# An antibody Fv against a DUF4258 domain-containing protein

The target, a bacterial DUF4258 domain-containing protein: MIYVWELEDALRDCEIIENYPDDPRGASCLVLGFCGPKPIHAVCAIKADPEELLLITVYDPSERPDKWTENYRKRR

The starting Fv, with heavy chain (HC) and light chain (LC) each numbered sequentially: VH: EVQLVQSGAEVKKPGESLRISCKGSGYSFTYDYIEWVRQMPGKGLEWMGDIYLRNSGTTYSPSFQGHVTISADKSISTAYLQWSSLKASDTAMYYCARISVLTGRKFDYWGQGTLVTVSS VL: DIVMTQTPLSLPVTPGEPASISCKSSQSLYLEVVDDNLLTWYLQKPGQSPQLLIYWASNRASGVPDRFSGSGSGTDFTLKISRVEAEDVGVYYCQNALITPLTFGQGTKLEIK

A model of the two together, with the target as the first chain:
């Protein structure tokens, strides 16, 4: 469960941790940010003209420790 | 507590215009897509298109491009589906549904449907 | 456009018996960034709006009984009902949730025989 204010807080100072430039649906990326101690991953489509990131979905990677390392930047 | 409430049933004649509505409540819908789905009498579900409430960006199914207009008034959390000139073949049940960026790509809440009848 | 094909289209079932519905997509629904398949199942009971059953191929939506399960990957997906109850009658739809248009399968009408 992620609230709007948590997402907006995490996106203020976030980083791209994976790029998918060859995604057949169009280029996309995975972004990591934090709301306090809460990690948030955001899946974004990358628009080129005009350049922008379009949010597709978000989730809390700490809910899947079987899939993500403890710093949430690497897949296990 | 999230709810989508659609406008009431409509009986119209061919050539008339129509706008039906889908109003969301329960929390902020800024990161929500409102989807429109048609179900013709006795038939399956057909995705018509959607609108992203944050930027009013629309996407249409090729089958509906140019036949309907999807719009929104973000200030009242309401999406609209509109025809400029109805045809008898537009007789159907129309559902709105929500996809939220916050909950993944799934239609987790559906409106009750709006029955549109177009006949002479 | 991704074509979603359901089989069977009509499924008469004896109460208490299992049921299985197949959904095949014309393209893979796998999304690498989430390492999962964006395939959704809905049930539309007679006279009602559709309701979400399963999202991302195998996750049950809140309040959905555990007799419903989803499986599959890529282009082949299955919805199973371990023991059909009278309240399960209706039309089941799979849907491509990966890329627009977010197309539905034709529907499978489940009936008690």
């Amino acid at each position: 469960m992620i609230y709007v204010w948590e997402l907006e807080d995490a996106l203020r100072d976030c980083e791209i941790i994976e790029n998918y430039p060859d995604d057949p649906r169009g280029a996309s990326c995975l972004v990591l940010g934090f709301c306090g101690p809460k990690p948030i991953h955001a899946v974004c489509a990358i628009k080129a003209d005009p350049e922008e990131l379009l949010l597709i979905t978000v989730y809390d990677p700490s809910e899947r420790p079987d899939k993500w390392t403890e710093n949430y930047r690497k897949r296990r | 507590e999230v709810q989508l409430v659609q406008s009431g049933a409509e009986v119209k004649k061919p050539g008339e215009s129509l706008r039906i509505s889908c109003k969301g409540s329960g929390y902020s819908f800024t990161y929500d897509y409102i989807e429109w789905v048609r179900q013709m009498p006795g038939k399956g579900l057909e995705w018509m298109g959607d609108i992203y409430l944050r930027n009013s960006g629309t996407t249409y199914s090729p089958s509906f491009q140019g036949h309907v207009t999807i719009s929104a008034d973000k200030s009242i959390s309401t999406a609209y589906l509109q025809w400029s000139s109805l045809k008898a073949s537009d007789t159907a049940m129309y559902y709105c549904a929500r996809i939220s960026v916050l909950t993944g790509r799934k239609f987790d809440y559906w409106g009750q449907g709006t029955l549109v009848t177009v006949s002479s | 456009d991704i074509v979603m094909t359901q089989t069977p289209l009509s499924l008469p079932v004896t109460p208490g018996e299992p049921a299985s519905i197949s959904c095949k997509s014309s393209q893979s629904l796998y999304l690498e960034v989430v390492d999962d398949n964006l395939l959704t199942w809905y049930l539309q009971k007679p006279g009602q709006s559709p309701q979400l059953l399963i999202y991302w191929a195998s996750n049950r939506a809140s309040g959905v009984p555990d007799r419903f399960s989803g499986s599959g990957s890529g282009t082949d997906f299955t919805l199973k009902i371990s023991r059909v109850e009278a309240e399960d009658v209706g039309v089941y739809y799979c849907q491509n949730a990966l890329i627009t248009p977010l197309t539905f399968g034709q529907g499978t009408k489940l009936e008690i025989k």

All structures, and all gains, losses and ties in binding, were computational estimates rather than measurements.

## The HC rim and the LC loops

The first candidate changed HC Ser28 to Thr and HC Lys106 to Val. The serine grazed target Val4, and the lysine had no stable contact. In this mutant, predicted binding was preserved. Neither new residue engaged the target, although HC Tyr27 now lay against Val4. Both positions appeared peripheral, and the parent sequence was kept.

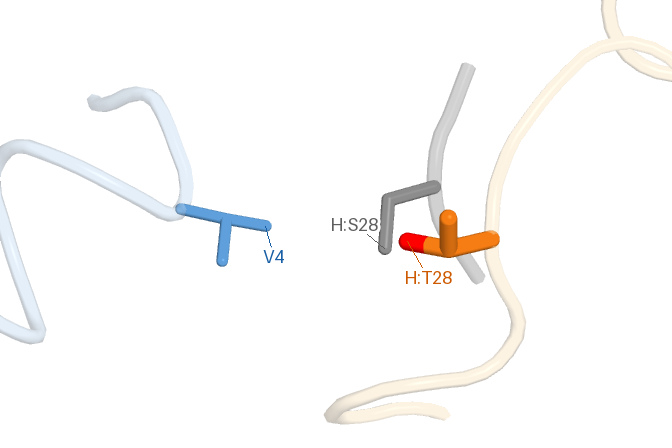
HC Ser28 to Thr near target Val4, with the old side chain gray, the new one orange and the target's residues blue. In every panel, a dashed line is a polar contact in that particular model; only those that persist from model to model count as bonds in the text.

LC Val33 to Phe came with LC Ile99 to Leu. The valine rested on target strand residues Tyr20, Leu30 and Val43, with a backbone hydrogen bond to Arg75, while the isoleucine lay against target Arg25. As a variant of the parent sequence, this was a weaker predicted binder. LC Leu99 kept its contact. The phenylalanine additionally reached target Ser28 and Cys29, but its backbone bonded to Tyr59 instead, and LC Leu31 and Glu32 lost their packing. The ring may have displaced its own loop.

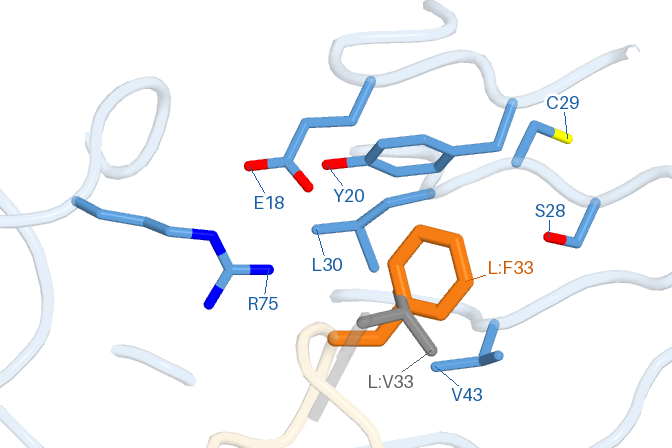
LC Val33 to Phe among target Tyr20, Ser28, Cys29, Leu30, Val43 and Arg75.

Also in LC CDR1, Glu32 to Phe was paired with Asp35 to Trp. The glutamate leaned on target Tyr20, and the aspartate held target Lys67 by a salt bridge and a backbone hydrogen bond. Against the target, the pair made for a far worse binder in the predictions. No reliable binding geometry emerged, so the cause stayed uncertain, though bulky aromatics could not have replaced the charge pairing.

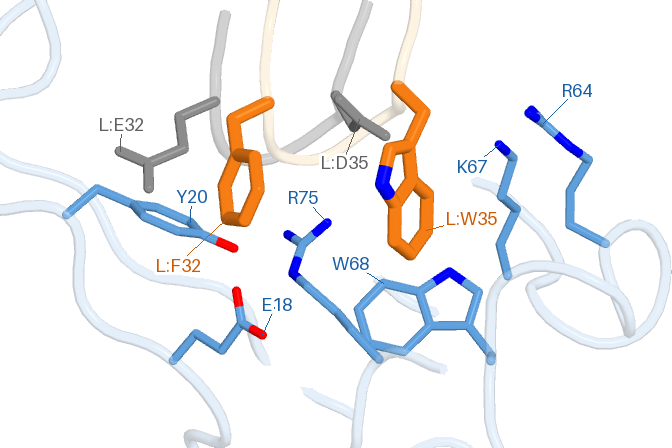
LC Glu32 to Phe and Asp35 to Trp, with target Tyr20, Lys67, Trp68 and Arg75.

The next candidate combined LC Leu31 to Asp, at a residue touching target Arg25, with LC Val33 to Ile, on the Tyr20, Leu30 and Val43 patch. Relative to the parent sequence, computed affinity was raised. LC Asp31 formed a salt bridge with Arg25, and LC Ile33 kept the valine's packing and backbone bond. LC Glu32 also gained a backbone bond to target Arg75, and LC Ile99 reached target Pro24. Charge pairing and a slightly fuller hydrophobic fit could each have helped. This became the parent sequence.

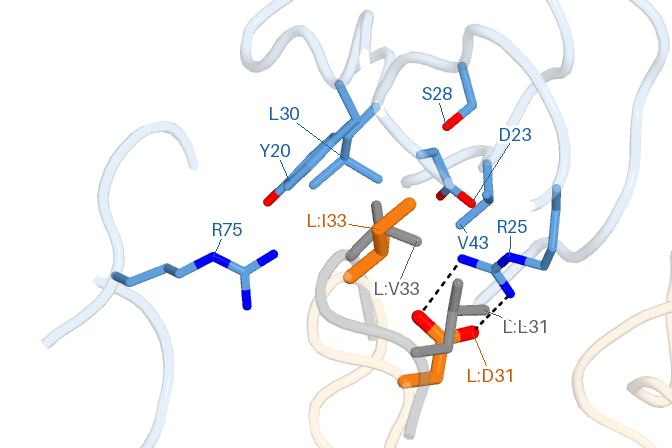
LC Leu31 to Asp and Val33 to Ile, with target Tyr20, Arg25, Leu30, Val43 and Arg75.

HC Arg105 to Lys, where the arginine lay on target Ile56, accompanied a reversal of LC Ile33 to Val on the same hydrophobic patch. Once these mutations were made, the binder was expected to grip more loosely. The lysine only brushed target Ile56 and Thr57, and the valine no longer reached Leu30. Thinner packing at either site might have been responsible.

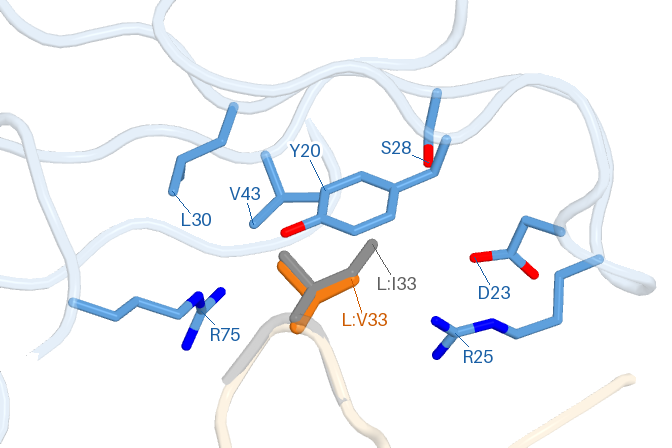
LC Ile33 to Val beside target Tyr20, Leu30, Val43 and Arg75.

LC Ile33 to Val was tried again with LC Leu98 to His, at a CDR3 residue resting on target Arg25. This variant was predicted to bind less tightly than the parent sequence. The valine kept all the isoleucine's partners this time, and the histidine still met Arg25, but LC Ile99 lost that contact. The two reversals hinted that isoleucine suited LC position 33, although neither tested it alone.

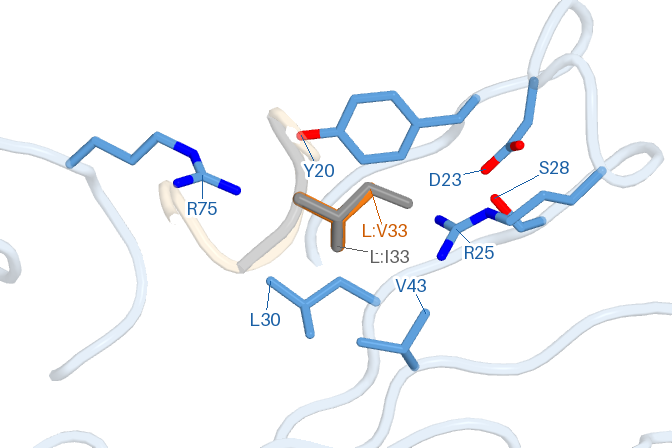
LC Ile33 to Val, shown with target Tyr20, Arg25, Leu30 and Val43.

## The HC loops along the target's helix and strands

HC Gly57 to Ser, in CDR2, and LC Asp36 to Glu replaced residues with no lasting target contact. In this mutant, modelled binding was enhanced. The serine hydrogen-bonded to target Glu52, while LC Glu36 stayed unengaged. HC Leu102 also reached target Ile2 and Val58. A small hydroxyl side chain meeting a carboxylate was the most direct explanation, though it was not isolated. Both mutations entered the parent sequence.

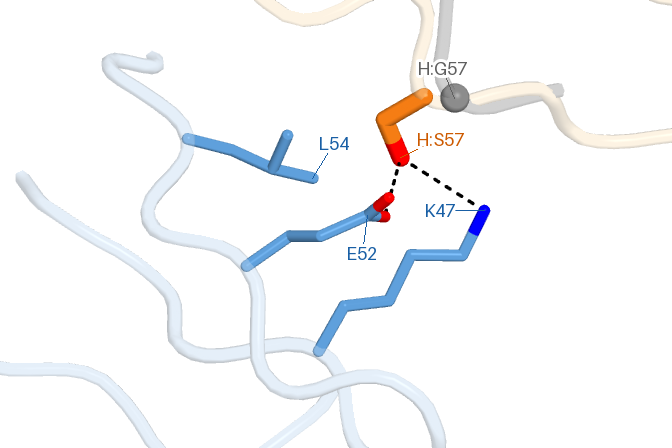
HC Gly57 to Ser near target Lys47, Glu52 and Leu54.

In HC CDR3, Leu102 to Trp was combined with Arg105 to Asn. The leucine sat against target Ile2, Val4, Leu7 and Val58, and the arginine now only skimmed target Ile56. As a variant of the parent sequence, this was computed to be a weaker binder. The tryptophan found no new partners, and the asparagine lost touch with the target. The indole may have been too bulky for this aliphatic surface, or the arginine may have been missed.

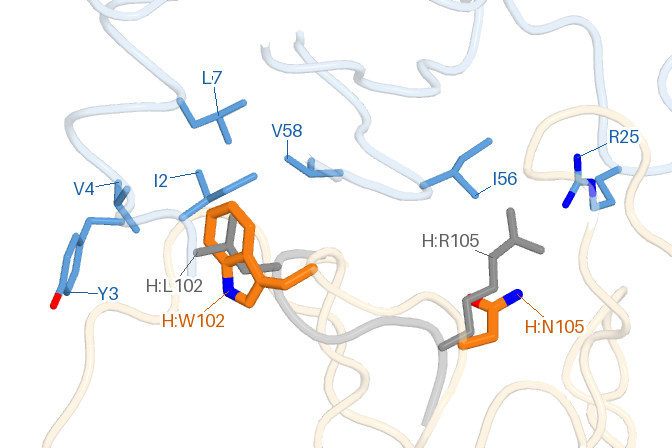
HC Leu102 to Trp and Arg105 to Asn, with target Ile2, Val4, Leu7, Ile56 and Val58.

HC Tyr33 to Arg altered a residue hydrogen-bonded to the backbone of target Leu55. With it came LC Ile99 to Leu, against target Pro24 and Arg25. The pair made for a worse predicted binder. LC Leu99 retained both partners, whereas the arginine lost the hydrogen bond and scarcely met Leu55. The tyrosine's rigid ring had probably held its hydroxyl well placed for the strand.

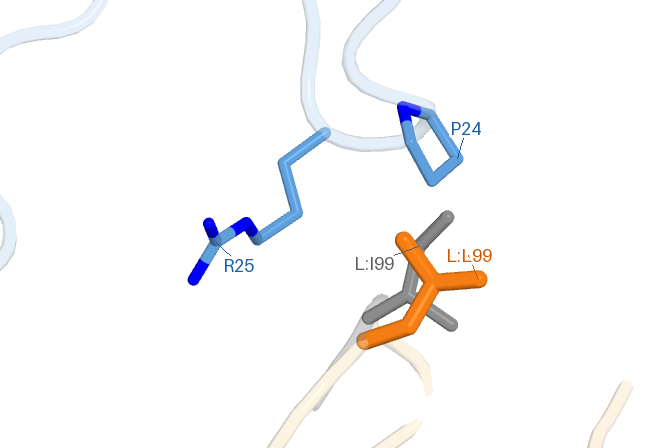
LC Ile99 to Leu against target Pro24 and Arg25.

HC Thr30 to Asn and HC Arg105 to His involved residues that only grazed target Glu8 and Ile56, respectively. Computed affinity was neither raised nor lowered. The asparagine brushed target Val4, and the histidine settled on target Thr57, as did HC Val101. A permanent positive charge thus seemed dispensable at HC position 105, but the parent sequence stayed as it was.

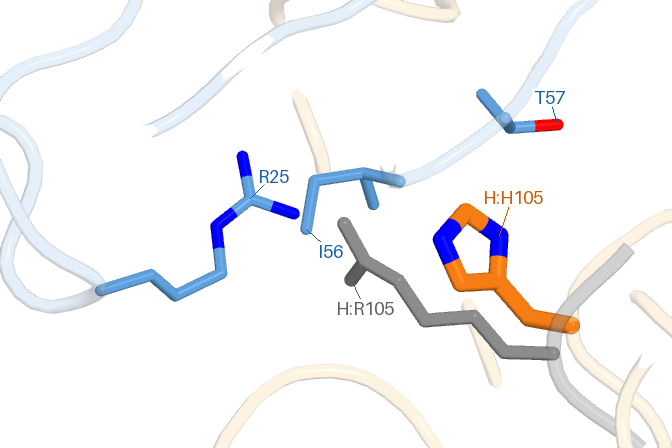
HC Arg105 to His near target Ile56 and Thr57.

HC Tyr33 to Val, at the residue bonding to target Leu55, was joined by HC Leu102 to Ile, on the surface around target Val4 and Leu7. Once both were made, the modelled grip loosened. The valine made no lasting contact, and the isoleucine missed target Val58. As with arginine at HC position 33, loss of the backbone-directed hydrogen bond was a plausible cause, perhaps compounded by the altered branching at position 102.

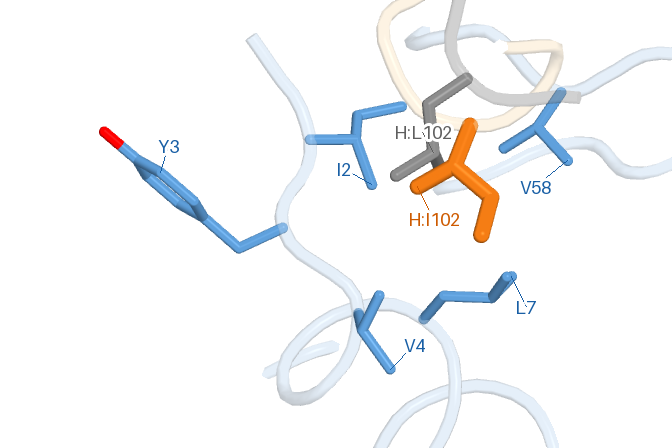
HC Leu102 to Ile among target Ile2, Val4, Leu7 and Val58.

## LC CDR1, LC CDR3 and HC CDR2

LC Ile33 to Gln and LC Ile99 to Glu put polar groups at two packing sites. The former isoleucine touched target Tyr20 and Val43, with its backbone bonded to Arg75, and the latter touched target Pro24 and Arg25. This variant was expected to bind far less tightly than the parent sequence. The glutamine hydrogen-bonded to target Ser28, but its backbone switched to Tyr59. The glutamate lost Pro24 and formed no salt bridge with Arg25. Burying these polar groups probably cost more than it returned.

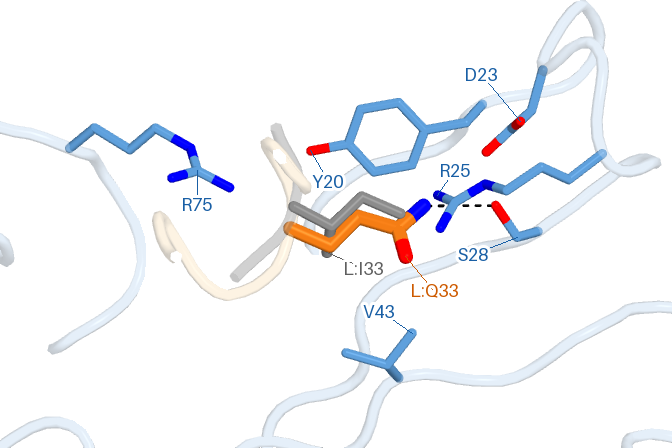
LC Ile33 to Gln with target Tyr20, Ser28, Val43 and Arg75.

HC Ser57 to Lys replaced the hydrogen-bond partner of target Glu52, while LC Ile33 to Phe revisited the site on target Tyr20 and Val43. In this mutant, predicted binding was greatly diminished. The lysine lost the bond and lay on target Leu54, close to the like charge of Lys47. The phenylalanine again traded the Arg75 backbone bond for one to Tyr59, and LC Glu32 left Tyr20. Repulsion and a shifted loop may both have contributed.

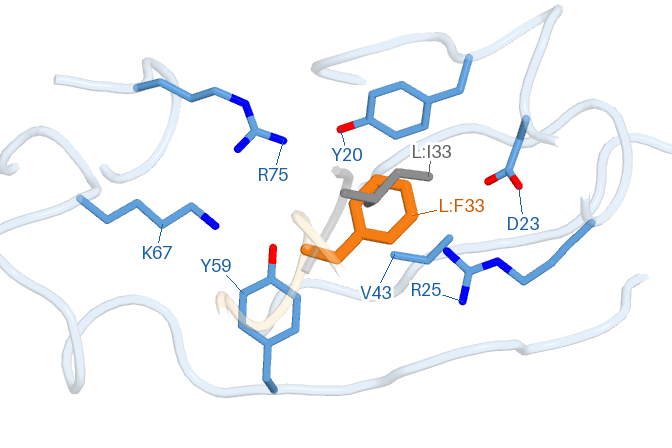
LC Ile33 to Phe with target Tyr20, Arg25, Val43, Tyr59 and Arg75.

HC Ser57 to Leu and LC Asp35 to Tyr removed the side chains that paired with target Glu52 and Lys67, respectively. As a variant of the parent sequence, this was a weaker binder in the model. The leucine rested on target Leu54. The tyrosine spread over target Lys67, Trp68 and Arg75 and hydrogen-bonded to the arginine, but LC Glu32 and Ile33 lost packing. Even with a new salt bridge from HC Arg54 to target Glu52, the added contacts apparently did not replace the original ones.

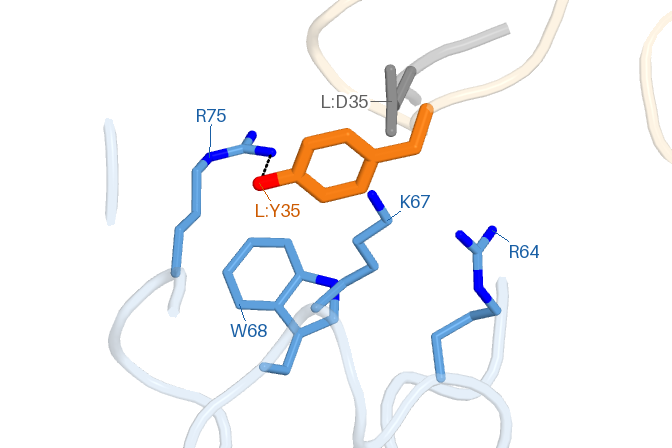
LC Asp35 to Tyr beside target Lys67, Trp68 and Arg75.

HC Asn55 to Arg changed a residue hydrogen-bonded to the backbone of target Leu53, and LC Leu98 to Gln changed one lying on target Arg25. Against the target, these made for a worse predicted binder. The arginine gave up the backbone bond for a salt bridge with target Glu52 and packing on Leu54, while the glutamine added a hydrogen bond to Arg25. The contacts did not readily explain the decline, though polar pairs between flexible side chains often yield little.

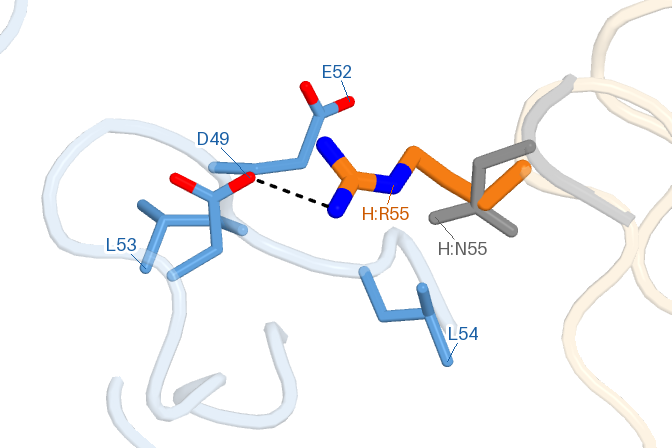
HC Asn55 to Arg near target Glu52, Leu53 and Leu54.

In LC CDR3, Ala97 to Leu came with Ile99 to Val. The alanine had no stable target contact, and the isoleucine covered target Pro24 and Arg25. Relative to the parent sequence, computed affinity was raised. LC Leu97 stayed off the target, LC Val99 kept only Pro24, and HC Leu102 lost target Ile2 and Val58. The contacts did not account for the gain, which might have reflected better packing within the antibody. Both mutations were carried forward.

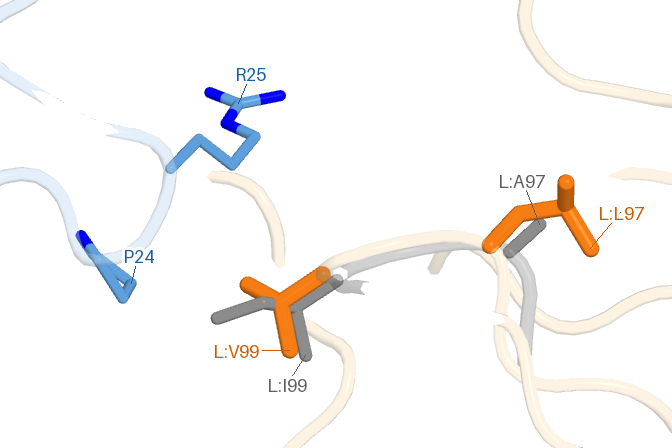
LC Ala97 to Leu and Ile99 to Val, with target Pro24 and Arg25.

HC Thr103 to Asp, at a residue without lasting contacts, was paired with LC Val34 to Pro, at one that skimmed target Val43, Thr57 and Tyr59. Once these were made, the binder was predicted to grip far more loosely. The aspartate found no partner, and the proline only grazed target Arg64. LC Glu32 left target Tyr20, and HC Thr59 lost its hydrogen bond to target Lys47. Proline's constrained backbone may have reshaped LC CDR1, or the unpaired charge may have been costly.

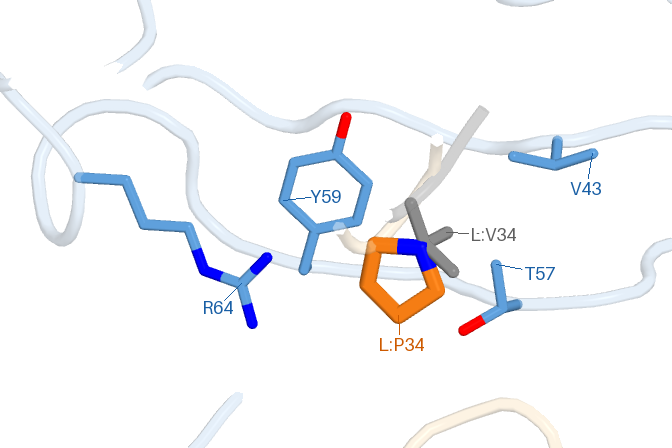
LC Val34 to Pro near target Val43, Thr57, Tyr59 and Arg64.

## The assembled interface

The best design carried HC Gly57 to Ser and LC Leu31 to Asp, Val33 to Ile, Asp36 to Glu, Ala97 to Leu and Ile99 to Val. It was predicted to bind far better than the starting Fv, with a confidently modelled interface.

Its sequence: VH: EVQLVQSGAEVKKPGESLRISCKGSGYSFTYDYIEWVRQMPGKGLEWMGDIYLRNSSTTYSPSFQGHVTISADKSISTAYLQWSSLKASDTAMYYCARISVLTGRKFDYWGQGTLVTVSS VL: DIVMTQTPLSLPVTPGEPASISCKSSQSLYDEIVDENLLTWYLQKPGQSPQLLIYWASNRASGVPDRFSGSGSGTDFTLKISRVEAEDVGVYYCQNLLVTPLTFGQGTKLEIK

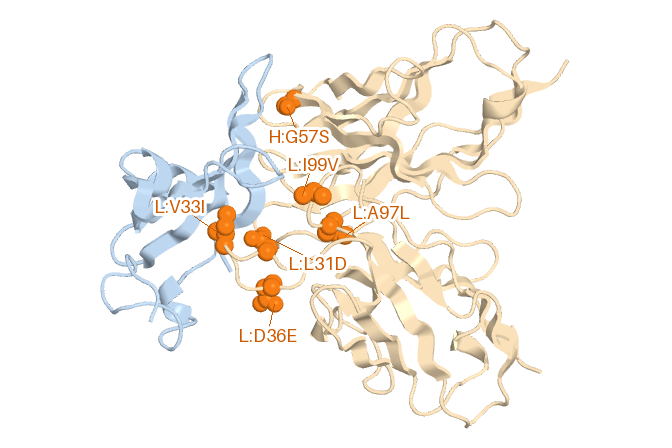
The whole final complex, with the target pale blue, the binder pale orange and the side chains that differ from the start as orange spheres.

## What the target wanted from a binder

On the HC, the predictions favored hydrogen bonds to the target's strand backbone, from Asn55 to target Leu53, Tyr33 to target Leu55, and the main chain of Val101 to target Val58. Hydrophobic packing surrounded these, with HC Tyr52 on target Leu54, HC Leu102 on Leu7, and HC Tyr31 on the helix, where it also bonded to Glu8. Target Lys47 and Glu52 suited small, neutral, polar partners such as HC Ser57 and Thr59.

On the LC, the predictions favored aspartates at positions 31 and 35, facing target Arg25 and Lys67. They also favored isoleucine at LC position 33, filling the target's Tyr20, Leu30 and Val43 patch while its backbone bonded to Arg75, and a compact valine at LC position 99 against target Pro24.

Because mutations came in pairs, individual effects remained inferences. Even so, the predictions argued against new aromatics or proline in LC CDR1, polar residues at LC positions 33 and 99, long side chains at HC position 57, and replacing HC Tyr33 or Leu102. Extra contacts were no guarantee of better predicted binding, particularly when they displaced an established backbone hydrogen bond or salt bridge.